The target is a bacterial SnoaL-like domain-containing protein. Its site spans helix, strand and loop, mixing tryptophans and alanines with charged side chains.

Target sequence: MALTEQKFKTWLSAYGRAWEARDGTAFAKLFADNALYYWTPFAEPKKGPAEIAAAFLAASNGQREIDFGARVLYVQAQLGAAHWSCAFTRARTGRRVHLDGVLVVQFDDGGKALSLREWWHTDER

Starting nanobody (VHH): DVQLVESGGGLVQAGGSLRVSCAASGRTEILNAMGWFRQAPGKEREFVAAINFILDSIYYADSVKGRFTISRDSAKNTVYLQMNSLKPEDTAVYYCAASDDFFDRKINREEDFNYWGQGTQVTVSS

Predicted structure:
């Protein structure tokens, strides 16, 4: 079925909740079995839900007080783009980190992400 | 928790090569980066090289770029520093360092790392 703005908002909300809870199982469920997750344009993507969840857990391990937000920019066919932000406290230092970025998701017919690409900037105080 | 053990230090002639190793043990699954610092007598400890395990990015200090290569054996939780074209000014205690934080910038400051080894001596004779 074609992606709708509401279905994309629902997926983004699940993505945010999984991040805020640092829940690898919930995060993995967002992705298709053959998903590709590009954290950077310069390296190989993380491939499949298990590898994606492992990278997510590793990166989020030191994050606390996580506050995610997103706004849909574009939906057409199976593609969605969103502006997102995330703030968290780095547990080791107590510093507040703000991320602000864009993500682009290509979905399968079941509403799972087949590809996810992200670009962001970081402000850490 | 996490323990880092360096090995492979020693005495080498200028122009020679040496490889040092750092084996991580304990809760190594939480490590997002590993790298090397060095401290020469009477000097502050300085950054040498690091690998970000999540982004697969590698960073070098300018003074060692082109001469030193950092690499990883993830199966053994070990990083290596291959040091070629060694100079007397490379003489230092080399410390392995690791971080359980994620950074999307260069990880080249002492404060970025929260686990440290005891160090291994590298001496380059002229």
């Amino acid at each position: 079925m074609a992606l709708t703005e509401q279905k994309f908002k629902t997926w983004l909300s699940a993505y945010g909740r999984a991040w805020e809870a640092r829940d690898g199982t919930a995060f993995a469920k967002l992705f298709a079995d053959n998903a590709l997750y590009y954290w950077t344009p310069f390296a190989e993507p993380k491939k499949g839900p298990a590898e994606i969840a492992a990278a997510f857990l590793a990166a989020s391990n030191g994050q606390r007080e996580i506050d995610f937000g997103a706004r849909v920019l574009y939906v057409q066919a199976q593609l969605g783009a969103a502006h997102w932000s995330c703030a968290f406290t780095r547990a080791r230092t107590g510093r507040r980190v703000h991320l602000d970025g864009v993500l682009v998701v290509q979905f399968d017919d079941g509403g799972k992400a087949l590809s996810l690409r992200e670009w962001w900037h970081t402000d850490e105080r | 928790d996490v323990q880092l053990v360096e090995s492979g230090g020693g005495l080498v002639q200028a122009g020679g090569s040496l490889r040092v190793s750092c084996a991580a043990s304990g809760r190594t699954e939480i490590l997002n980066a590993m790298g090397w610092f060095r401290q020469a007598p009477g000097k502050e400890r300085e950054f040498v090289a690091a690998i970000n395990f999540i982004l697969d990015s590698i960073y070098y200090a300018d003074s060692v770029k082109g001469r030193f290569t950092i690499s990883r054996d993830s199966a053994k939780n070990t990083v290596y520093l291959q040091m070629n074209s060694l100079k007397p000014e490379d003489t230092a205690v080399y410390y392995c360092a690791a971080s359980d934080d994620f950074f999307d910038r260069k990880i080249n400051r002492e404060e970025d790392f929260n686990y440290w080894g005891q160090g291994t001596q590298v001496t380059v004779s002229s």

Numbering is sequential along each chain, not an antibody scheme. Nothing here is measured: all structures and effects on binding are a model's predictions.

Initially, the binder's CDR1 meets target Ala58, CDR2 covers target Trp39, and CDR3 reaches target Arg90, Arg92, Trp120 and Thr122. Each candidate is built from and compared with the baseline, the best design so far.

## Candidate 1

Ile54→Val/Leu55→Ile, in CDR2, ranks far lower and is dropped. Both original residues rest against target Trp39, and Ile54 also contacts target Ala58 and Ala59. The variant cannot be placed reliably. Shortening one side chain and moving the other's branch may spoil a close hydrophobic fit, though neither edit is isolated.

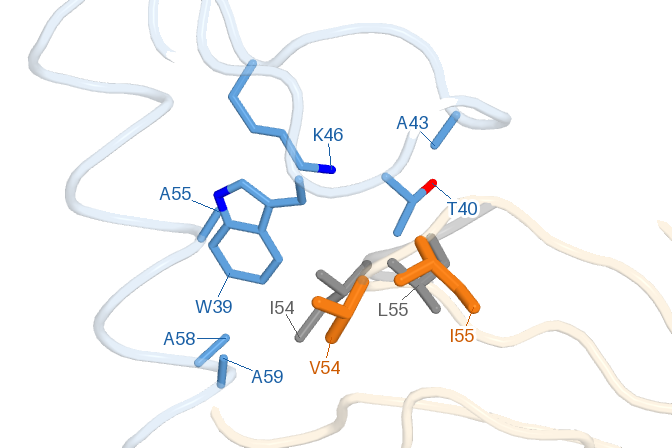
Ile54→Val/Leu55→Ile, with old side chains gray, new ones orange and target residues, including Trp39, Ala58 and Ala59, blue. Throughout, dashed lines are the polar contacts of just the one model drawn; a bond that most other predictions lack is treated as absent in the text.

## Candidate 2

Phe103→Tyr, in CDR3, is predicted to bind more tightly and becomes the baseline. The ring still lies against target Arg90, while the added hydroxyl offers a likely explanation: a new hydrogen bond to target Arg92. Elsewhere, binder Ile30 meets target Asn61, binder Asp56 forms a salt bridge with target Lys46, and binder Ile54 trades target Ala58 and Ala59 for Ala55. Binder Asp112 loses its backbone hydrogen bond to Arg92.

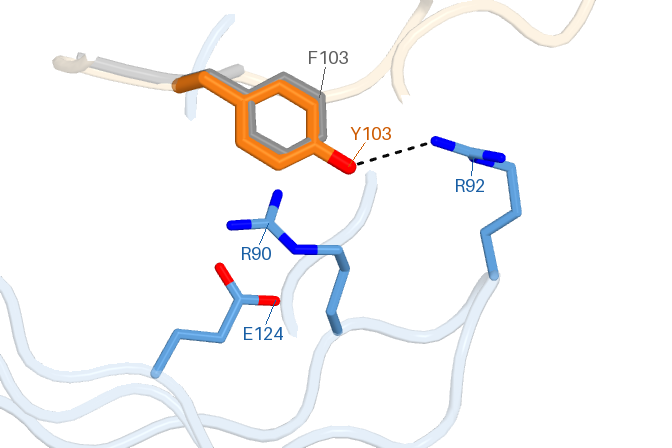
Phe103→Tyr beside target Arg90, Arg92 and Glu124.

## Candidate 3

With Asp104→Ile, in CDR3, predicted affinity decreases sharply, so the baseline stands. The aspartate hydrogen-bonds to target Trp120 and Thr122 and sits against the tryptophan. Isoleucine's side chain cannot form such bonds, which may be why no dependable binding mode emerges.

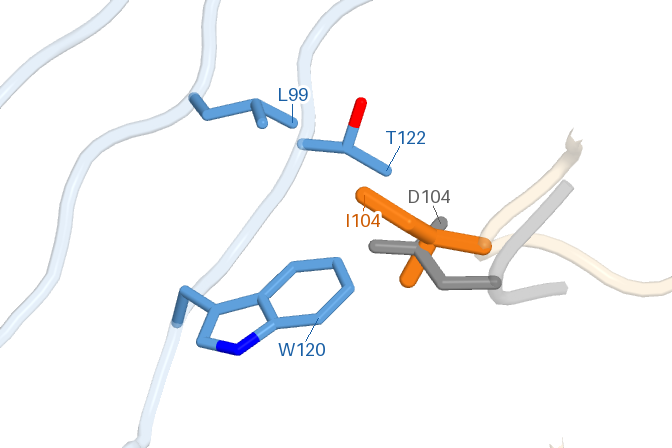
Asp104→Ile with target Leu99, Trp120 and Thr122.

## Candidate 4

Asp104→Thr ranks far lower and is discarded. Its placement on the target is uncertain. Threonine can hydrogen-bond but is shorter, branched and neutral, suggesting that target Trp120 and Thr122 favor the reach and geometry of a carboxylate over polarity alone.

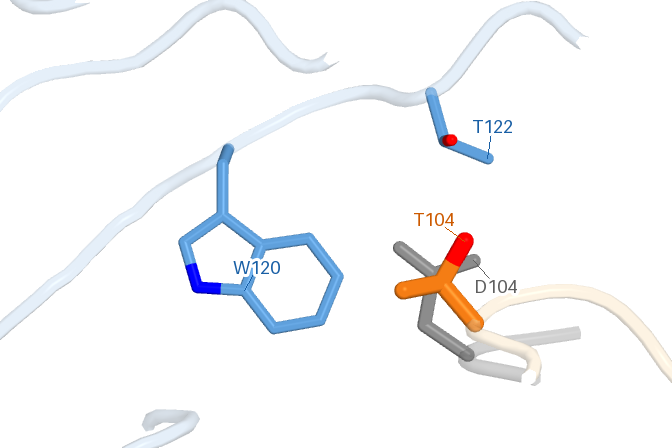
Asp104→Thr with target Trp120 and Thr122.

## Candidate 5

Tyr103→Lys is predicted to bind much more weakly, and tyrosine stays. The edit removes the residue that engages target Arg90 and Arg92, and no convincing complex results. A flexible, positive side chain is probably a poor substitute for a flat ring beside two arginines.

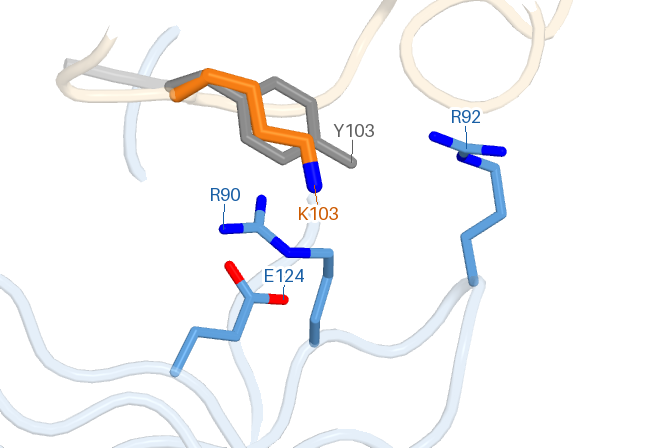
Tyr103→Lys laid onto the baseline's pose, near target Arg90, Arg92 and Glu124.

## Candidate 6

With Asn32→Trp, in CDR1, the modelled interface deteriorates severely, and the edit is dropped. Asparagine hydrogen-bonds to the backbone of target Ala58, whereas the variant has no well-defined position. The bulky indole may not fit so close to the helix.

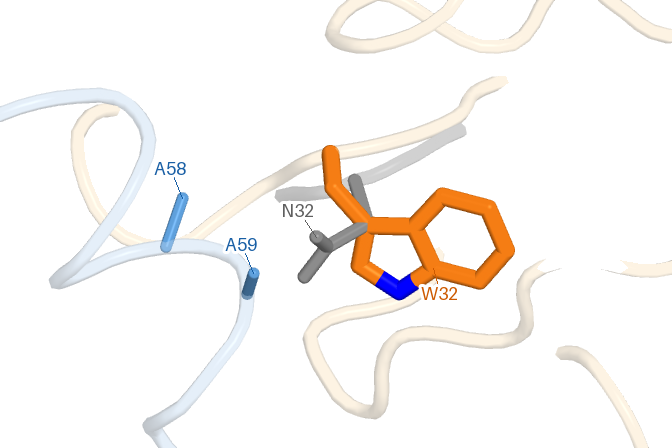
Asn32→Trp next to target Ala58 and Ala59.

## Candidate 7

Ile30→Leu, in CDR1, ranks higher and is carried forward. Both isomers lie against target Asn61, and no contact is gained or lost elsewhere, so the contacts do not explain the improvement.

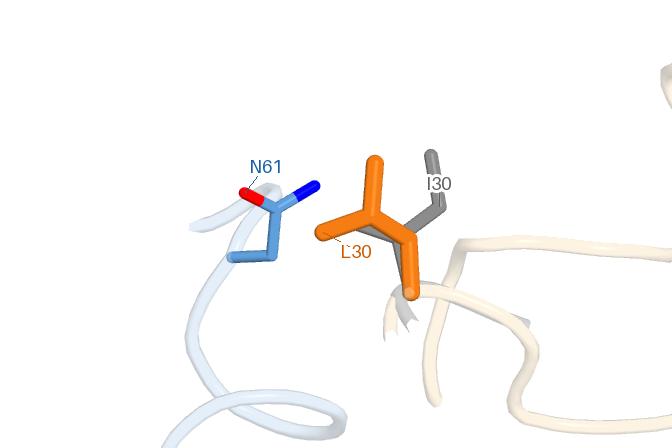
Ile30→Leu beside target Asn61.

## Candidate 8

Asp112→Val, in CDR3, greatly decreases predicted affinity, leaving the baseline unchanged. The aspartate only grazes target Arg92, yet the variant cannot be docked with confidence. So marginal a contact does not account for the loss.

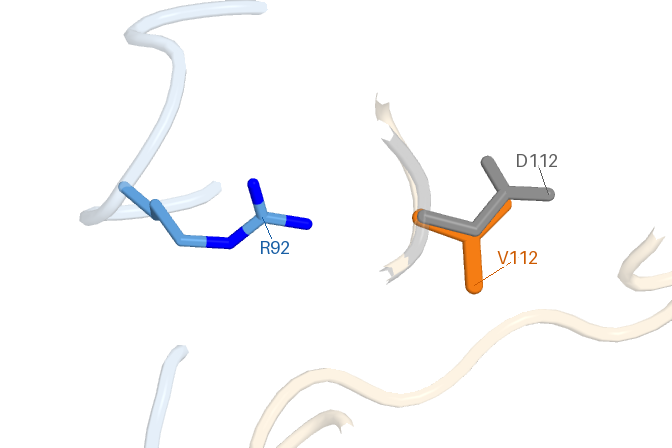
Asp112→Val beside target Arg92.

## Candidate 9

Phe53→Leu/Asp101→Met, in CDR2 and CDR3, ranks far lower and is discarded. In the baseline, the Phe53 backbone hydrogen-bonds to target Lys46, and Asp101 forms salt bridges with target Arg90 and Arg92. The variant's arrangement is unresolved. Losing the negative charge is a plausible cause, but the edit at 53 may contribute.

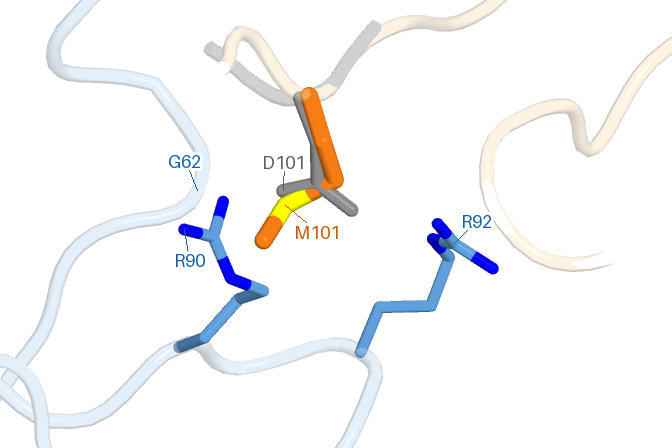
Asp101→Met laid onto the baseline's pose, with target Gly62, Arg90 and Arg92.

## Candidate 10

Asp112→His is predicted to bind more weakly and is not kept. Like aspartate, histidine merely brushes target Arg92. Elsewhere, the backbone of binder Asp100 gains a hydrogen bond to target Asn61, and binder Arg105 pairs with target Glu124. However, Arg105 also approaches the like charge of target Arg90, and binder Phe53 loses its bond to target Lys46. These costs may outweigh the gains.

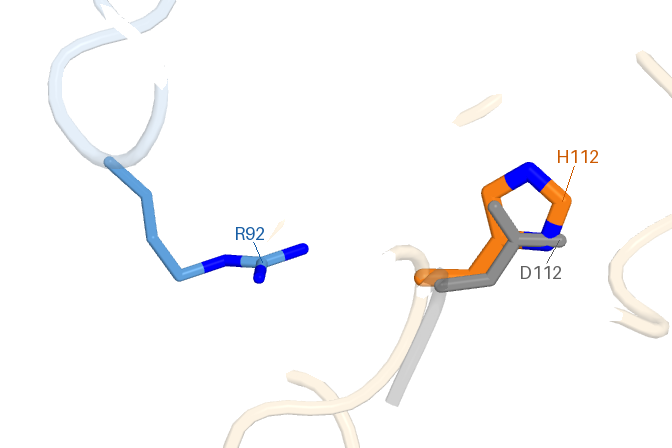
Asp112→His beside target Arg92.

## Candidate 11

With Asp101→His, predicted affinity decreases steeply, so aspartate stays. Histidine is larger and mostly neutral, unable to replace the salt bridges to target Arg90 and Arg92, and no trustworthy pose appears. This single edit supports a preference for an acid here.

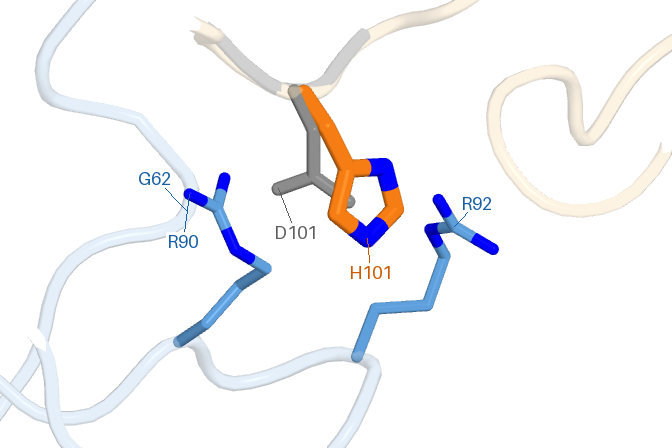
Asp101→His laid onto the baseline's pose, with target Gly62, Arg90 and Arg92.

## Candidate 12

Leu30→Ile/Ile54→Phe/Tyr103→Phe ranks far lower and is dropped. It undoes two favorable edits, including the hydroxyl near target Arg92, and puts a large ring where Ile54 fits against target Trp39 and Ala55. Crowding there may add to the cost of the reversions, but the complex is uncertain and their shares cannot be separated.

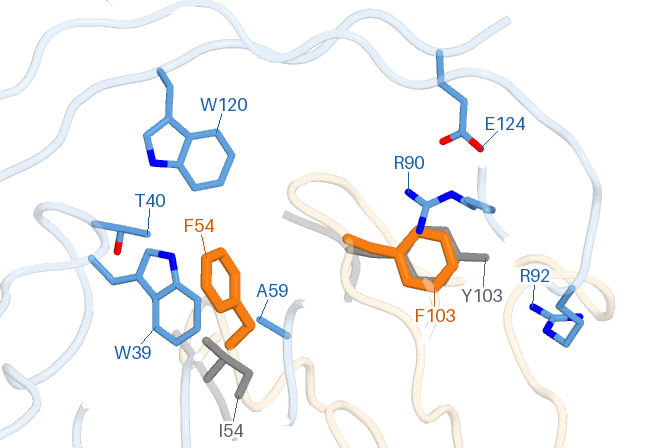
Ile54→Phe/Tyr103→Phe among target residues including Trp39, Ala59, Arg90 and Arg92.

## Candidate 13

With Asn32→Thr/Asp112→Val, the modelled interface improves, and both edits enter the baseline. Thr32 nestles against target Ala58 instead of hydrogen-bonding to it, and the Val112 backbone bonds to target Arg92. New hydrogen bonds join the backbone of binder Asp100 to target Asn61, and binder Arg105 to the backbone of target Thr122, while binder Phe102 leaves target Trp120.

Val112 alone ranks far lower in candidate 8, so Thr32 makes the difference in that background. Whether threonine would help without the valine is untested.

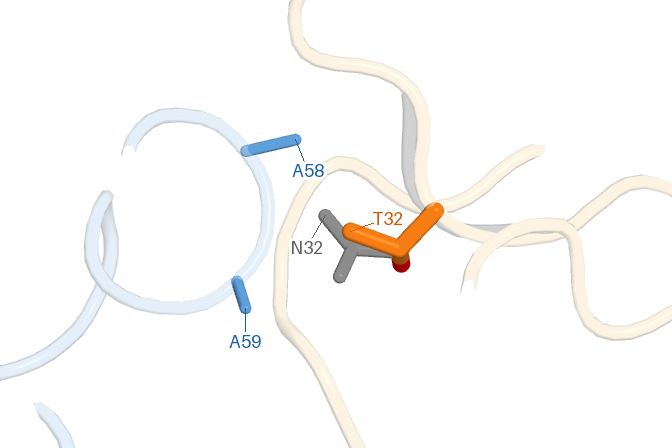
Asn32→Thr next to target Ala58 and Ala59.

## Candidate 14

Ile58→Thr/Asp101→Glu/Ile107→Leu is predicted to bind more weakly and is set aside. Binder positions 58 (CDR2) and 107 (CDR3) make no lasting target contact before or after. Glu101 keeps the salt bridge to target Arg92, bonds to its backbone and touches target Gly62, but gives up target Arg90. That loss may outweigh new contacts of binder Leu55 with target Thr40 and binder Phe102 with target Trp120.

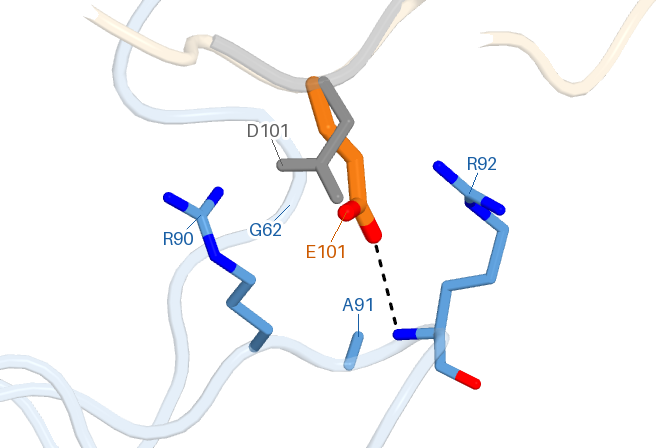
Asp101→Glu with target Gly62, Arg90, Ala91 and Arg92.

## Candidate 15

Asp101→Glu alone ranks far lower, and the baseline holds. Glutamate again engages target Arg92 at the expense of Arg90, and binder Leu55 again meets target Thr40. With charge unchanged, the extra methylene seems to prevent bridging both arginines. The milder loss in candidate 14 implies that its other edits compensate in part, despite lacking steady contacts.

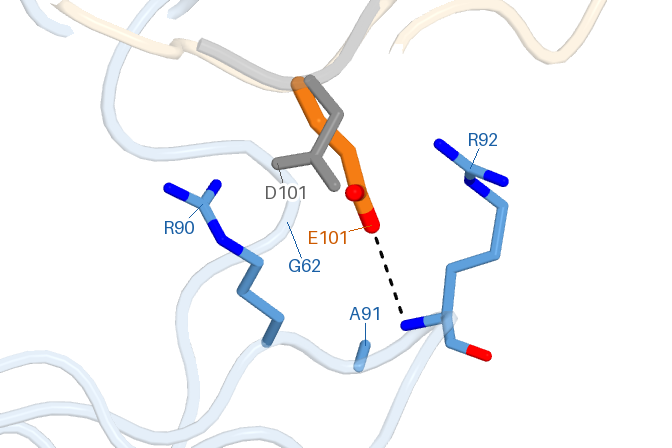
Asp101→Glu near target Gly62, Arg90, Ala91 and Arg92.

## Candidate 16

With Val112→Thr/Phe113→Val, in CDR3, the modelled interface deteriorates badly, and neither edit is kept. Val112 bonds to target Arg92 through its backbone, and Phe113 hardly reaches that residue. The variant finds no reliable placement. These contacts explain little, though the side chains might support the loop's shape.

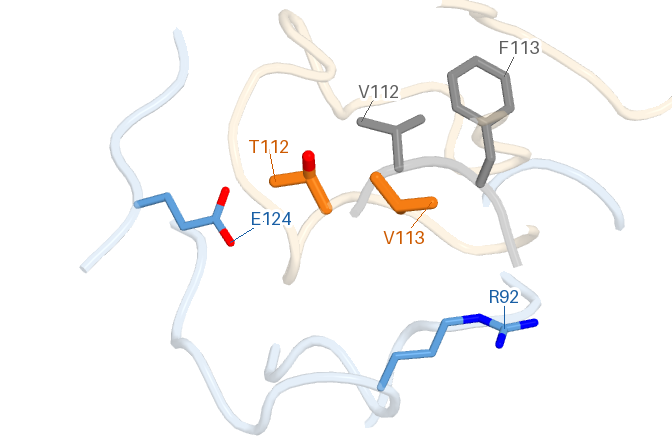
Val112→Thr/Phe113→Val with target Arg92 and Glu124.

## Candidate 17

Asp101→Glu/Arg105→Tyr/Lys106→Gly, all in CDR3, increases predicted affinity and becomes the baseline. Where Arg105 bonds to the backbone of target Thr122, Tyr105 lies against Thr122 and target Glu124 and hydrogen-bonds to the latter. Position 106 has no stable target contact either way, and Glu101 again holds target Arg92 but not Arg90. Binder Phe102 regains target Trp120, while binder Glu111 comes near the like charge of Glu124.

Since Glu101 alone is strongly unfavorable, the gain presumably depends on Tyr105, Gly106 or both. The ring adds contact surface, glycine may relax the loop, and shedding positive charges may ease the approach to the target's arginines.

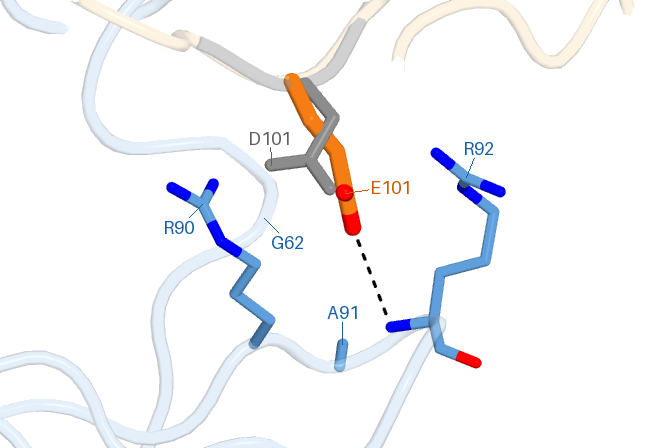
Asp101→Glu alongside target Gly62, Arg90, Ala91 and Arg92.

## What the target favors

Candidate 17 is the best design overall and ranks far higher than the start. It carries Ile30→Leu/Asn32→Thr/Asp101→Glu/Phe103→Tyr/Arg105→Tyr/Lys106→Gly/Asp112→Val, and its interface is predicted with confidence.

Final sequence: DVQLVESGGGLVQAGGSLRVSCAASGRTELLTAMGWFRQAPGKEREFVAAINFILDSIYYADSVKGRFTISRDSAKNTVYLQMNSLKPEDTAVYYCAASDEFYDYGINREEVFNYWGQGTQVTVSS

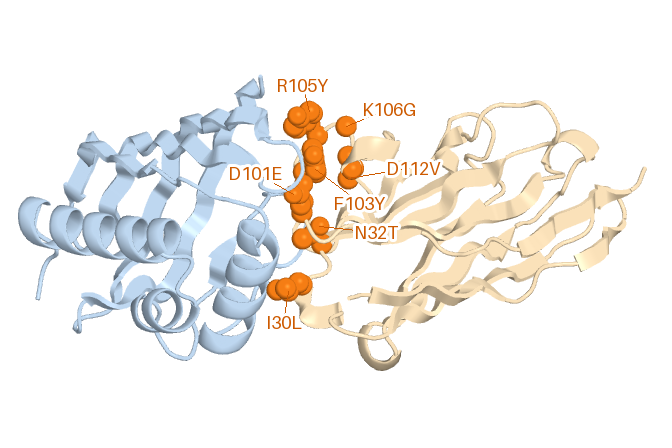
The whole final complex, with the target pale blue, the binder pale orange and side chains that differ from the start as orange spheres.

The predictions favor a CDR3 of acids and aromatic rings. Binder position 101 suits an acid facing target Arg92: aspartate also reaches Arg90, while glutamate comes out ahead only alongside Tyr105 and Gly106. Binder Phe102 contacts target Trp39, Ala59 and Trp120, and binder Tyr103 covers Arg90. Along the target strand, binder Asp104 hydrogen-bonds to Trp120 and Thr122, and binder Tyr105 extends the contact to Glu124.

In CDR2, they favor aliphatic Ile54 and Leu55 against target Trp39, with binder Asp56 paired to target Lys46. In CDR1, they favor Leu30 by target Asn61 and a small residue at 32 by target Ala58, with threonine ranking well together with Val112.

The predictions argue against bulk at binder position 32, lysine at 103, and removing the acids at 101 or 104. Combinations that resize Ile54 or Phe113 also fare poorly. Context matters too, since Val112 and Glu101 each rank far lower alone, yet both belong to the best design.